Minibinder design against a Sagittula DUF721 protein

The target, a DUF721 domain-containing protein from Sagittula or one domain of it: MDVSAATTMPDLRPSRLARQVRQDLWRALKSVKGFSPVVQIDFTAEGLTVTAGGRVEGRVPHGLESRIQEVLDDPARRLRWANCARRDR

The starting binder, 92 residues long: MSEILRELLEMVIEILREYLKDNGSEPDFTIRIREKGPSDKESYQFDIYKSLEPNKVKVQLYVYRNGTPVSFLEPGATYDVEELLEILEALL

Predicted structure:
């Protein structure tokens, strides 16, 4: 990845979570030309680590990492992701 | 088939169905799911790239066990989306 940020999530269905994160990352970063999303899910003892970001054509725009971190830390998005990726469904 | 792999295949099928409906407006992307643990590690990487040909995509699906790659799909191959959906649905 040319740029990335990370967050933690509870023990959720990882592929469902990854799809949700990718969709929101793509929507939030539509204006970044040449951006190709990458989402990585790693299992931990406490749940999951989500590393999100991507590849960028040319120079990485200033502040892009912070924009990605804002997406990952947004409480409304995180709640929707957790609900969509809950294991008990 | 492992639960993680089944979930990944279901997600790929959903994405491809969306691609058929919306004429593939989403960009290229990669999803990786990696285990961090003491036992046999499985990791999965799914890449999708748009093709210049209508209704076709390039797809790579990598499955790793203890660092040894196993692949369900020919790396870098171009597939007709409807044919690929049939292949993937047959695996489930």
């Amino acid at each position: 990845m040319d740029v990335s940020a990370a967050t933690t999530m509870p023990d959720l269905r990882p592929s469902r979570l990854a799809r949700q994160v990718r969709q929101d990352l793509w929507r939030a970063l539509k204006s970044v030309k040449g951006f190709s999303p990458v989402v990585q899910i790693d299992f931990t003892a406490e749940g999951l680590t989500v590393t999100a970001g991507g590849r960028v054509e040319g120079r990485v725009p200033h502040g892009l990492e912070s924009r990605i971190q804002e997406v990952l830390d947004d409480p409304a998005r995180r709640l929707r992701w957790a609900n969509c990726a809950r294991r008990d469904r | 088939m492992s639960e993680i792999l089944r979930e990944l295949l279901e997600m790929v099928i959903e994405i491809l169905r969306e691609y058929l409906k919306d004429n593939g407006s989403e960009p290229d992307f990669t999803i990786r799911i990696r285990e961090k643990g003491p036992s046999d590690k499985e990791s999965y990487q799914f890449d999708i790239y748009k093709s210049l040909e209508p209704n076709k995509v390039k797809v790579q699906l990598y499955v790793y066990r203890n660092g040894t790659p196993v692949s369900f799909l020919e790396p870098g191959a171009t597939y007709d989306v409807e044919e690929l959906l049939e292949i993937l649905e047959a695996l489930l």

The site combines an arginine-rich stretch of the target, including Arg13, Arg16, Arg19 and Arg22, with a strand running from Pro37 to Phe43. The binder's first helix lies against the arginines, and its first strand pairs with the target's strand. All structures and binding effects here are model predictions, not experimental findings. Replaced residues always belong to the binder, and the starting design is the first lead.

Introducing phenylalanine in place of Thr30, tryptophan in place of Ile31 and serine in place of Arg34 sharply lowers predicted affinity. The mutant has no reliable pose. Thr30 and Arg34 normally make backbone hydrogen bonds to the target strand, and Ile31 rests on target Ala18, so the large rings may crowd the pairing.

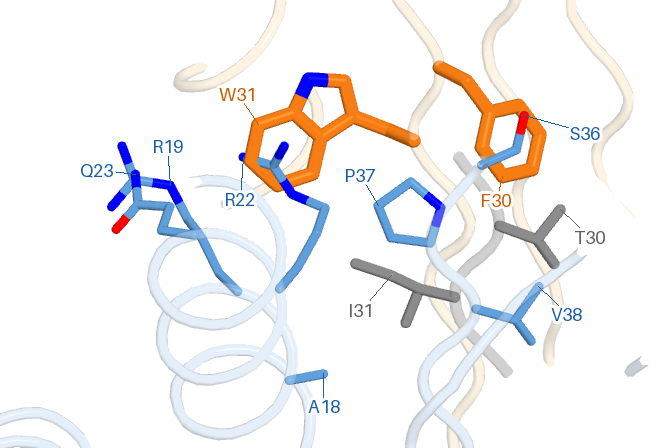
Tryptophan at 31 and phenylalanine at 30, overlaid on the earlier pose near target Ala18, Pro37 and Val38, with old side chains gray, new ones orange and target residues blue. Here and below, any dashes link polar atoms that lie close in one sampled model; the text follows the consensus of the predictions, so the two can differ.

The mutant with arginine in place of Glu7, alanine in place of Glu18 and valine in place of Pro27 is expected to bind far more weakly than the current lead. No dependable complex emerges. It gives up the acids that pair with target Arg13 and Arg19, and the proline against target Trp26 and Pro37. Arginine facing Arg13 is plausibly repelled.

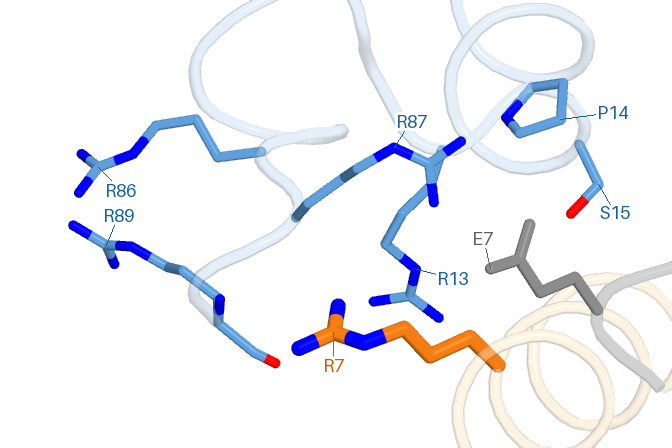
Arginine at 7, overlaid on the earlier pose near target Arg13, Ser15 and Arg87.

If you put leucine in place of Ile4, tryptophan in place of Glu7 and aspartate in place of Glu18, predicted binding goes down steeply. The placement is uncertain. Tryptophan cannot reproduce the salt bridge to target Arg13, though altering Ile4, which leans on target Phe43, or shortening the acid at 18 may also contribute.

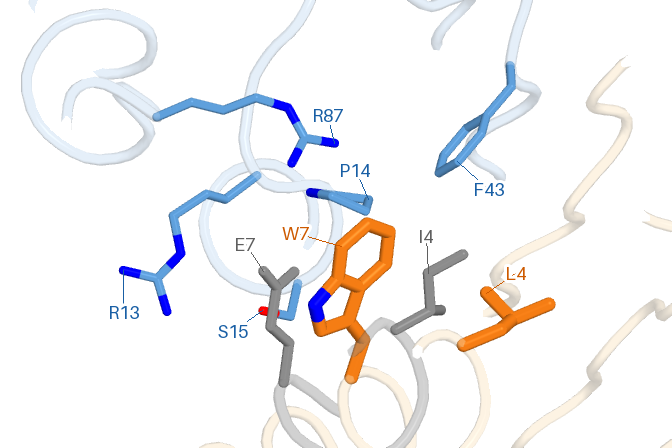
Tryptophan at 7 and leucine at 4, with target Arg13, Pro14 and Phe43.

With arginine in place of Glu7, lysine in place of Glu18 and phenylalanine in place of Arg34, the binder is predicted to underperform the current lead badly. It finds no convincing pose. Both salt bridges give way to positive charges facing arginines, a likely penalty that cannot be separated from changing Arg34 beside target Gln40.

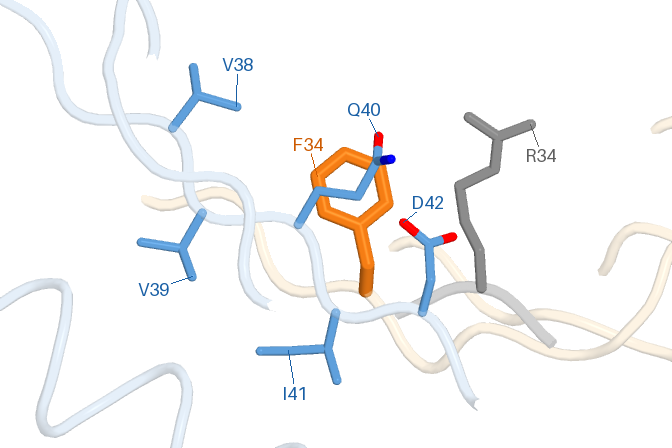
Phenylalanine at 34, overlaid on the earlier pose near target Gln40, Ile41 and Asp42.

Introducing asparagine in place of Glu26, isoleucine in place of Arg32 and arginine in place of Tyr49 greatly raises predicted affinity, and this mutant becomes the current lead. Asn26 stays on target Trp26 and trades a salt bridge with target Arg22 for a hydrogen bond involving backbone. Ile32 keeps the backbone bonds to target Val39 and Ile41 and the packing on Gln40; its branched side chain may steady the strand. Arg49 lands near target Arg55, a like charge that does not explain the gain. Binder Glu18 loses its salt bridge, which therefore seems dispensable.

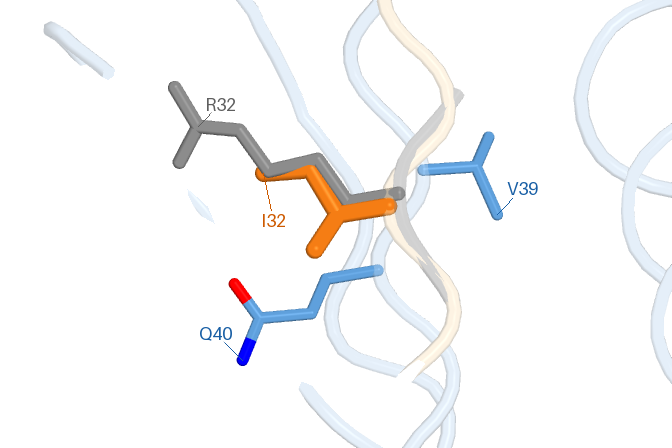
Isoleucine at 32, with target Val39 and Gln40.

The mutant with aspartate in place of Glu7, asparagine in place of Gly24 and valine in place of Ile31 is expected to bind more strongly, and takes over as the current lead. The shorter acid still pairs with target Arg13 and lies against Arg16. Asn24 makes no lasting contact, and Val31 only grazes target Ala18 and Val39, where isoleucine packed. Binder Glu3 gains a salt bridge to target Arg87 and binder Phe29 reaches Ala18, so the benefit may come from a small resettling.

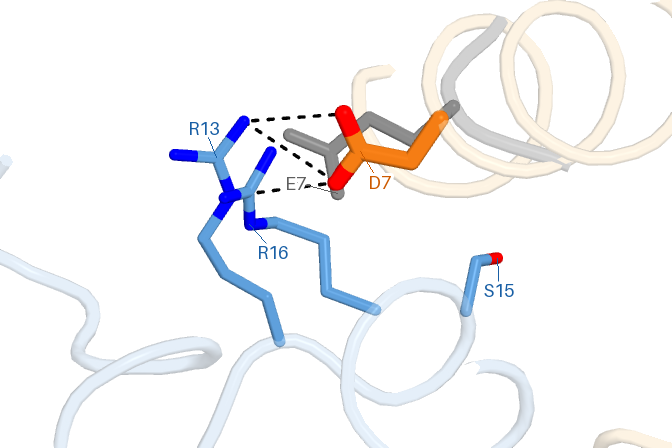
Aspartate at 7, with target Arg13, Ser15 and Arg16.

If you put glutamine in place of Glu14, tyrosine in place of Phe29 and arginine in place of Lys36, predicted binding goes down. The salt bridge to target Arg19 becomes a neutral hydrogen bond. Tyr29 bonds to the backbone of target Ala18 and stays on Arg22, but loses phenylalanine's packing on Ala18, Pro37 and Val39. Closer contact between Arg36 and target Phe43 apparently does not compensate.

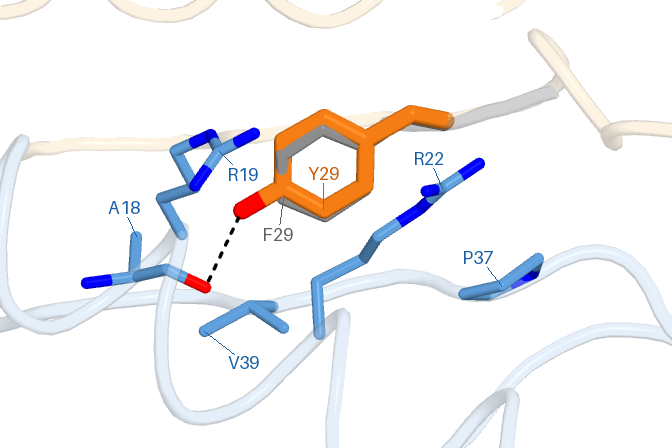
Tyrosine at 29, with target Ala18, Arg22, Pro37 and Val39.

With phenylalanine in place of Met11, isoleucine in place of Val57 and serine in place of Ala90, the binder roughly matches the current lead in predicted binding, and the lead stays. The ring lies against target Arg19 as methionine does, suggesting room for a flat side chain. Positions 57 and 90 have no sustained target contact before or after.

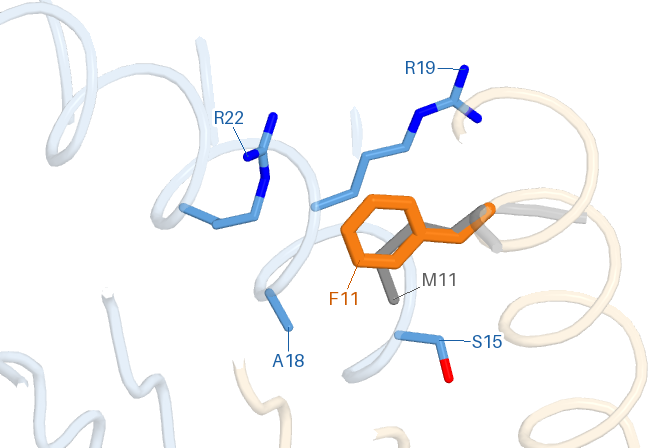
Phenylalanine at 11, with target Ser15, Arg19 and Arg22.

Introducing phenylalanine in place of Ile15, glutamate in place of Asp28 and lysine in place of Phe29 lowers predicted affinity drastically. No trustworthy pose results. All the original residues touch target Arg22, and Phe29 also covers target Ala18, Pro37 and Val39. Lysine probably suits this nonpolar patch beside an arginine poorly.

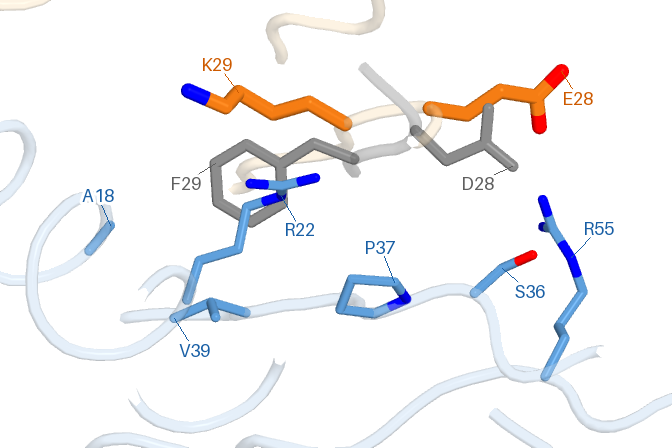
Lysine at 29 and glutamate at 28, with target Ala18, Arg22 and Pro37.

The mutant with valine in place of Ile32, arginine in place of Ile33 and histidine in place of Arg34 is expected to bind far more weakly. Its pose is unresolved. Arginine brings charge to where Ile33 nestles against target Pro14 and Ser15, while mostly neutral histidine is a poor substitute in Arg34's salt bridge to target Asp42. Either could matter, as could trimming Ile32 beside target Gln40.

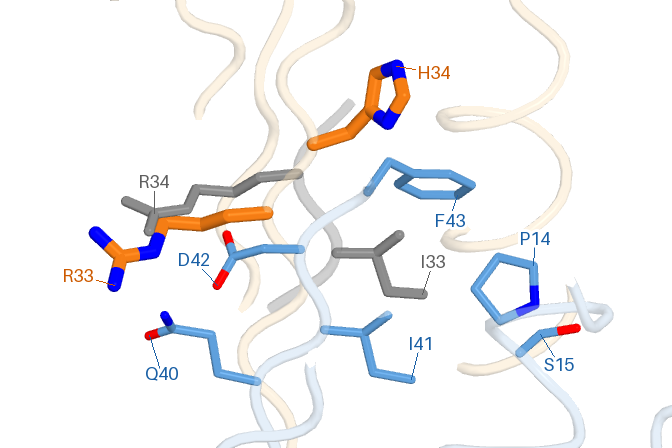
Arginine at 33 and histidine at 34, with target Pro14, Ile41 and Asp42.

If you put aspartate in place of Pro27, leucine in place of Thr30 and glutamate in place of Ile33, predicted binding falls heavily. The complex is not modelled reliably. Pro27 only brushes target Arg22, whereas Thr30 packs on target Val38 and Ile33 on Pro14. Position 33 may dislike charge of either sign, though neither charge is tested alone.

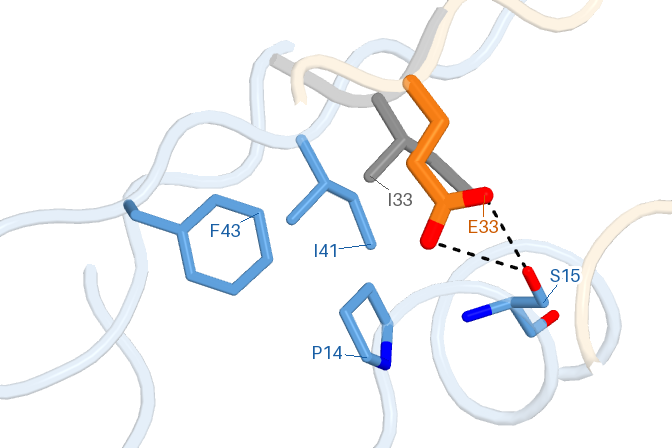
Glutamate at 33, with target Pro14, Ser15, Ile41 and Phe43.

With histidine in place of Met11, serine in place of Ile15 and glutamine in place of Glu35, the binder is predicted to outperform the current lead, and replaces it. His11 keeps the packing on target Arg19 and both packs on and hydrogen-bonds to Arg22, which the small serine now hardly reaches. A flat ring able to accept a hydrogen bond plausibly suits these arginines. Gln35 stays on target Phe43. Binder Glu14 gains a hydrogen bond to target Gln23, while binder Asn26 and Asp28 lose theirs to Arg22.

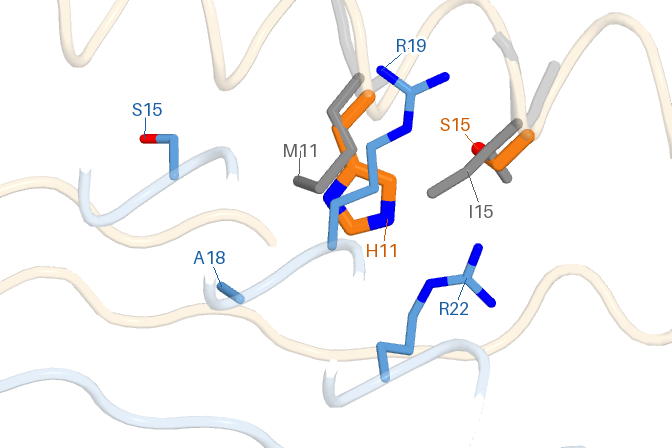
Histidine at 11 and serine at 15, with target Ala18, Arg19 and Arg22.

Introducing aspartate in place of Glu14, lysine in place of Arg34 and lysine in place of Asn55 keeps predicted affinity about the same, so the lead is unchanged. Asp14 preserves the salt bridge to target Arg19 but not the bond to Gln23. Lys34 keeps the backbone pairing and rests on target Gln40, losing the Asp42 salt bridge, which thus appears optional. Position 55 stays clear of the target.

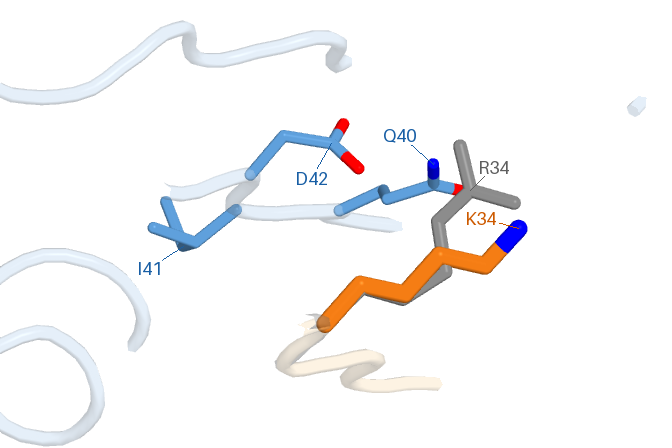
Lysine at 34, with target Gln40, Ile41 and Asp42.

The mutant with leucine in place of Asn26, glycine in place of Phe29 and serine in place of Arg34 is expected to bind much more weakly than the current lead. It has no credible pose. Glycine removes the ring against target Arg22 and Pro37 and may loosen the strand. The residues touching target Trp26 and Asp42 change too, so the cause is unclear.

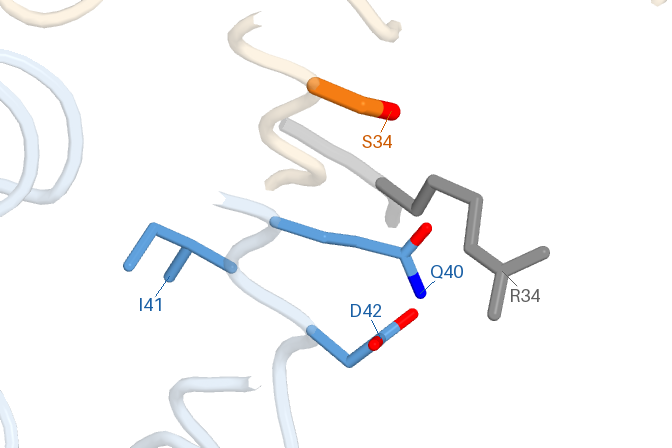
Serine at 34, overlaid on the earlier pose near target Gln40, Ile41 and Asp42.

If you put tyrosine in place of Glu3, serine in place of Asp7 and proline in place of Arg34, predicted binding drops sharply. The salt bridges to target Arg13 and Arg87 vanish; Tyr3 merely skims target Ser15, and Ser7 hydrogen-bonds to it. Proline, lacking an amide hydrogen, still touches target Ile41 and Asp42 but loses the backbone bonds to Ile41 and Phe43. Both the lost charges and the shortened pairing probably cost.

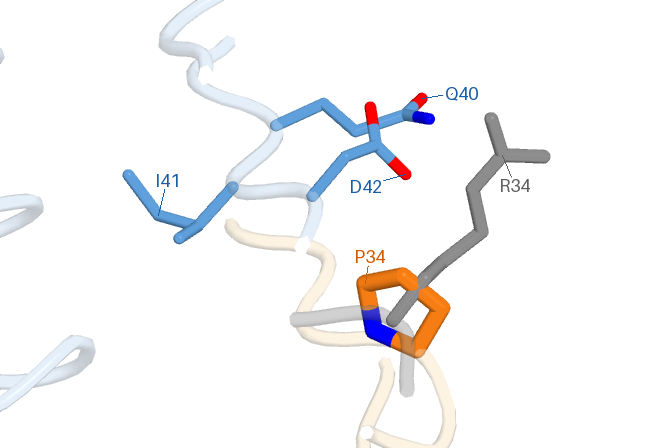
Proline at 34, with target Gln40, Ile41 and Asp42.

With leucine in place of Ile4, serine in place of Glu10 and leucine in place of Arg49, the binder is predicted to fall far short of the current lead. Leu4 keeps target Pro14 but loses Phe43 and the hydrogen bond to Ser15, suggesting that isoleucine's shape matters. Ser10 gives up only faint contact with target Arg16 and Arg19. Leu49 removes the like charge near target Arg55, and any benefit from that is not evident.

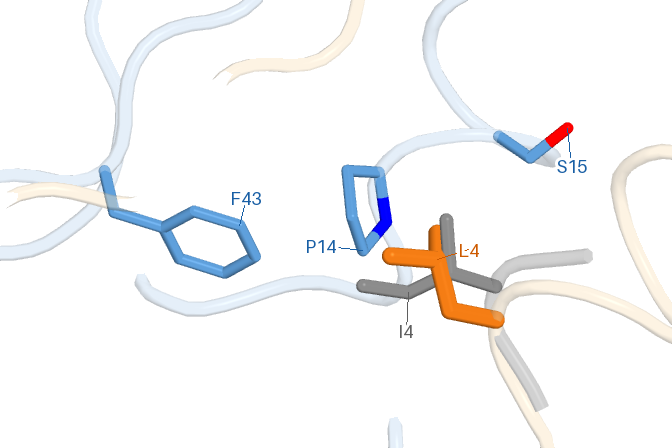
Leucine at 4, with target Pro14, Ser15 and Phe43.

Introducing aspartate in place of Glu3, arginine in place of His11 and valine in place of Thr30 greatly lowers predicted affinity. Asp3 no longer meets target Arg13 or Arg87, perhaps being too short. Arg11 loses the hold on target Arg22 and brings its positive charge close to Arg16. Val30 reproduces threonine's contacts, making it the least likely cause.

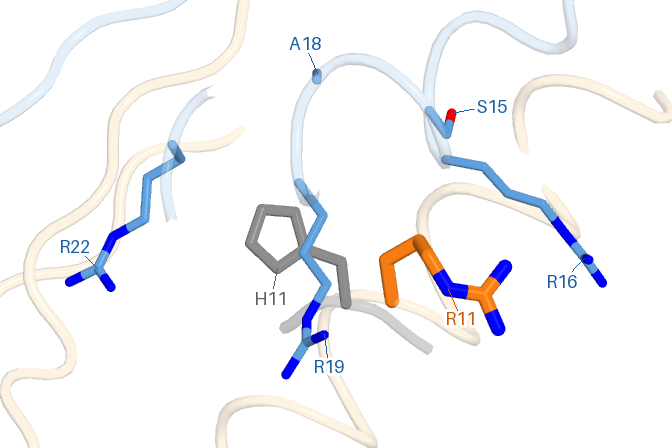
Arginine at 11, with target Arg16, Arg19 and Arg22.

The best design overall is the mutant that brings in His11, Ser15 and Gln35, on top of Asn26, Ile32 and Arg49 and then Asp7, Asn24 and Val31. It has a confidently modelled interface and is predicted to bind far better than the start.

Its sequence: MSEILRDLLEHVIESLREYLKDNNSNPDFTVIIRQKGPSDKESYQFDIRKSLEPNKVKVQLYVYRNGTPVSFLEPGATYDVEELLEILEALL

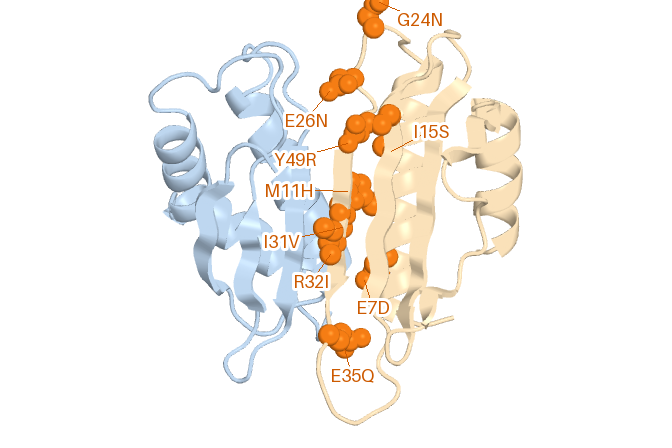
The whole final complex, with the target pale blue, the binder pale orange and side chains that differ from the start as orange spheres.

Because replacements come in groups, the preferences at single positions are inferences. Along the binder's helix, the predictions favor acids facing the target's arginines: glutamate at 3 for Arg13 and Arg87, aspartate at 7 for Arg13, and either acid at 14 for Arg19. They favor isoleucine at 4 against target Pro14 and Phe43, and histidine at 11 against Arg19 and Arg22, where uncharged methionine or phenylalanine also seems tolerated.

Along the binder's strand, they favor unbroken backbone pairing through 30, 32 and 34, with threonine at 30, isoleucine at 32 and arginine or lysine at 34. The intervening positions suit nonpolar side chains: phenylalanine at 29 on target Arg22 and Pro37, valine at 31 on Ala18, and isoleucine at 33 on Pro14 and Ile41. The predictions argue against positive charge at 7 or 11, losing the acids at 3 and 7, leucine at 4, large rings at 30 and 31, charge at 29 or 33, and proline at 34.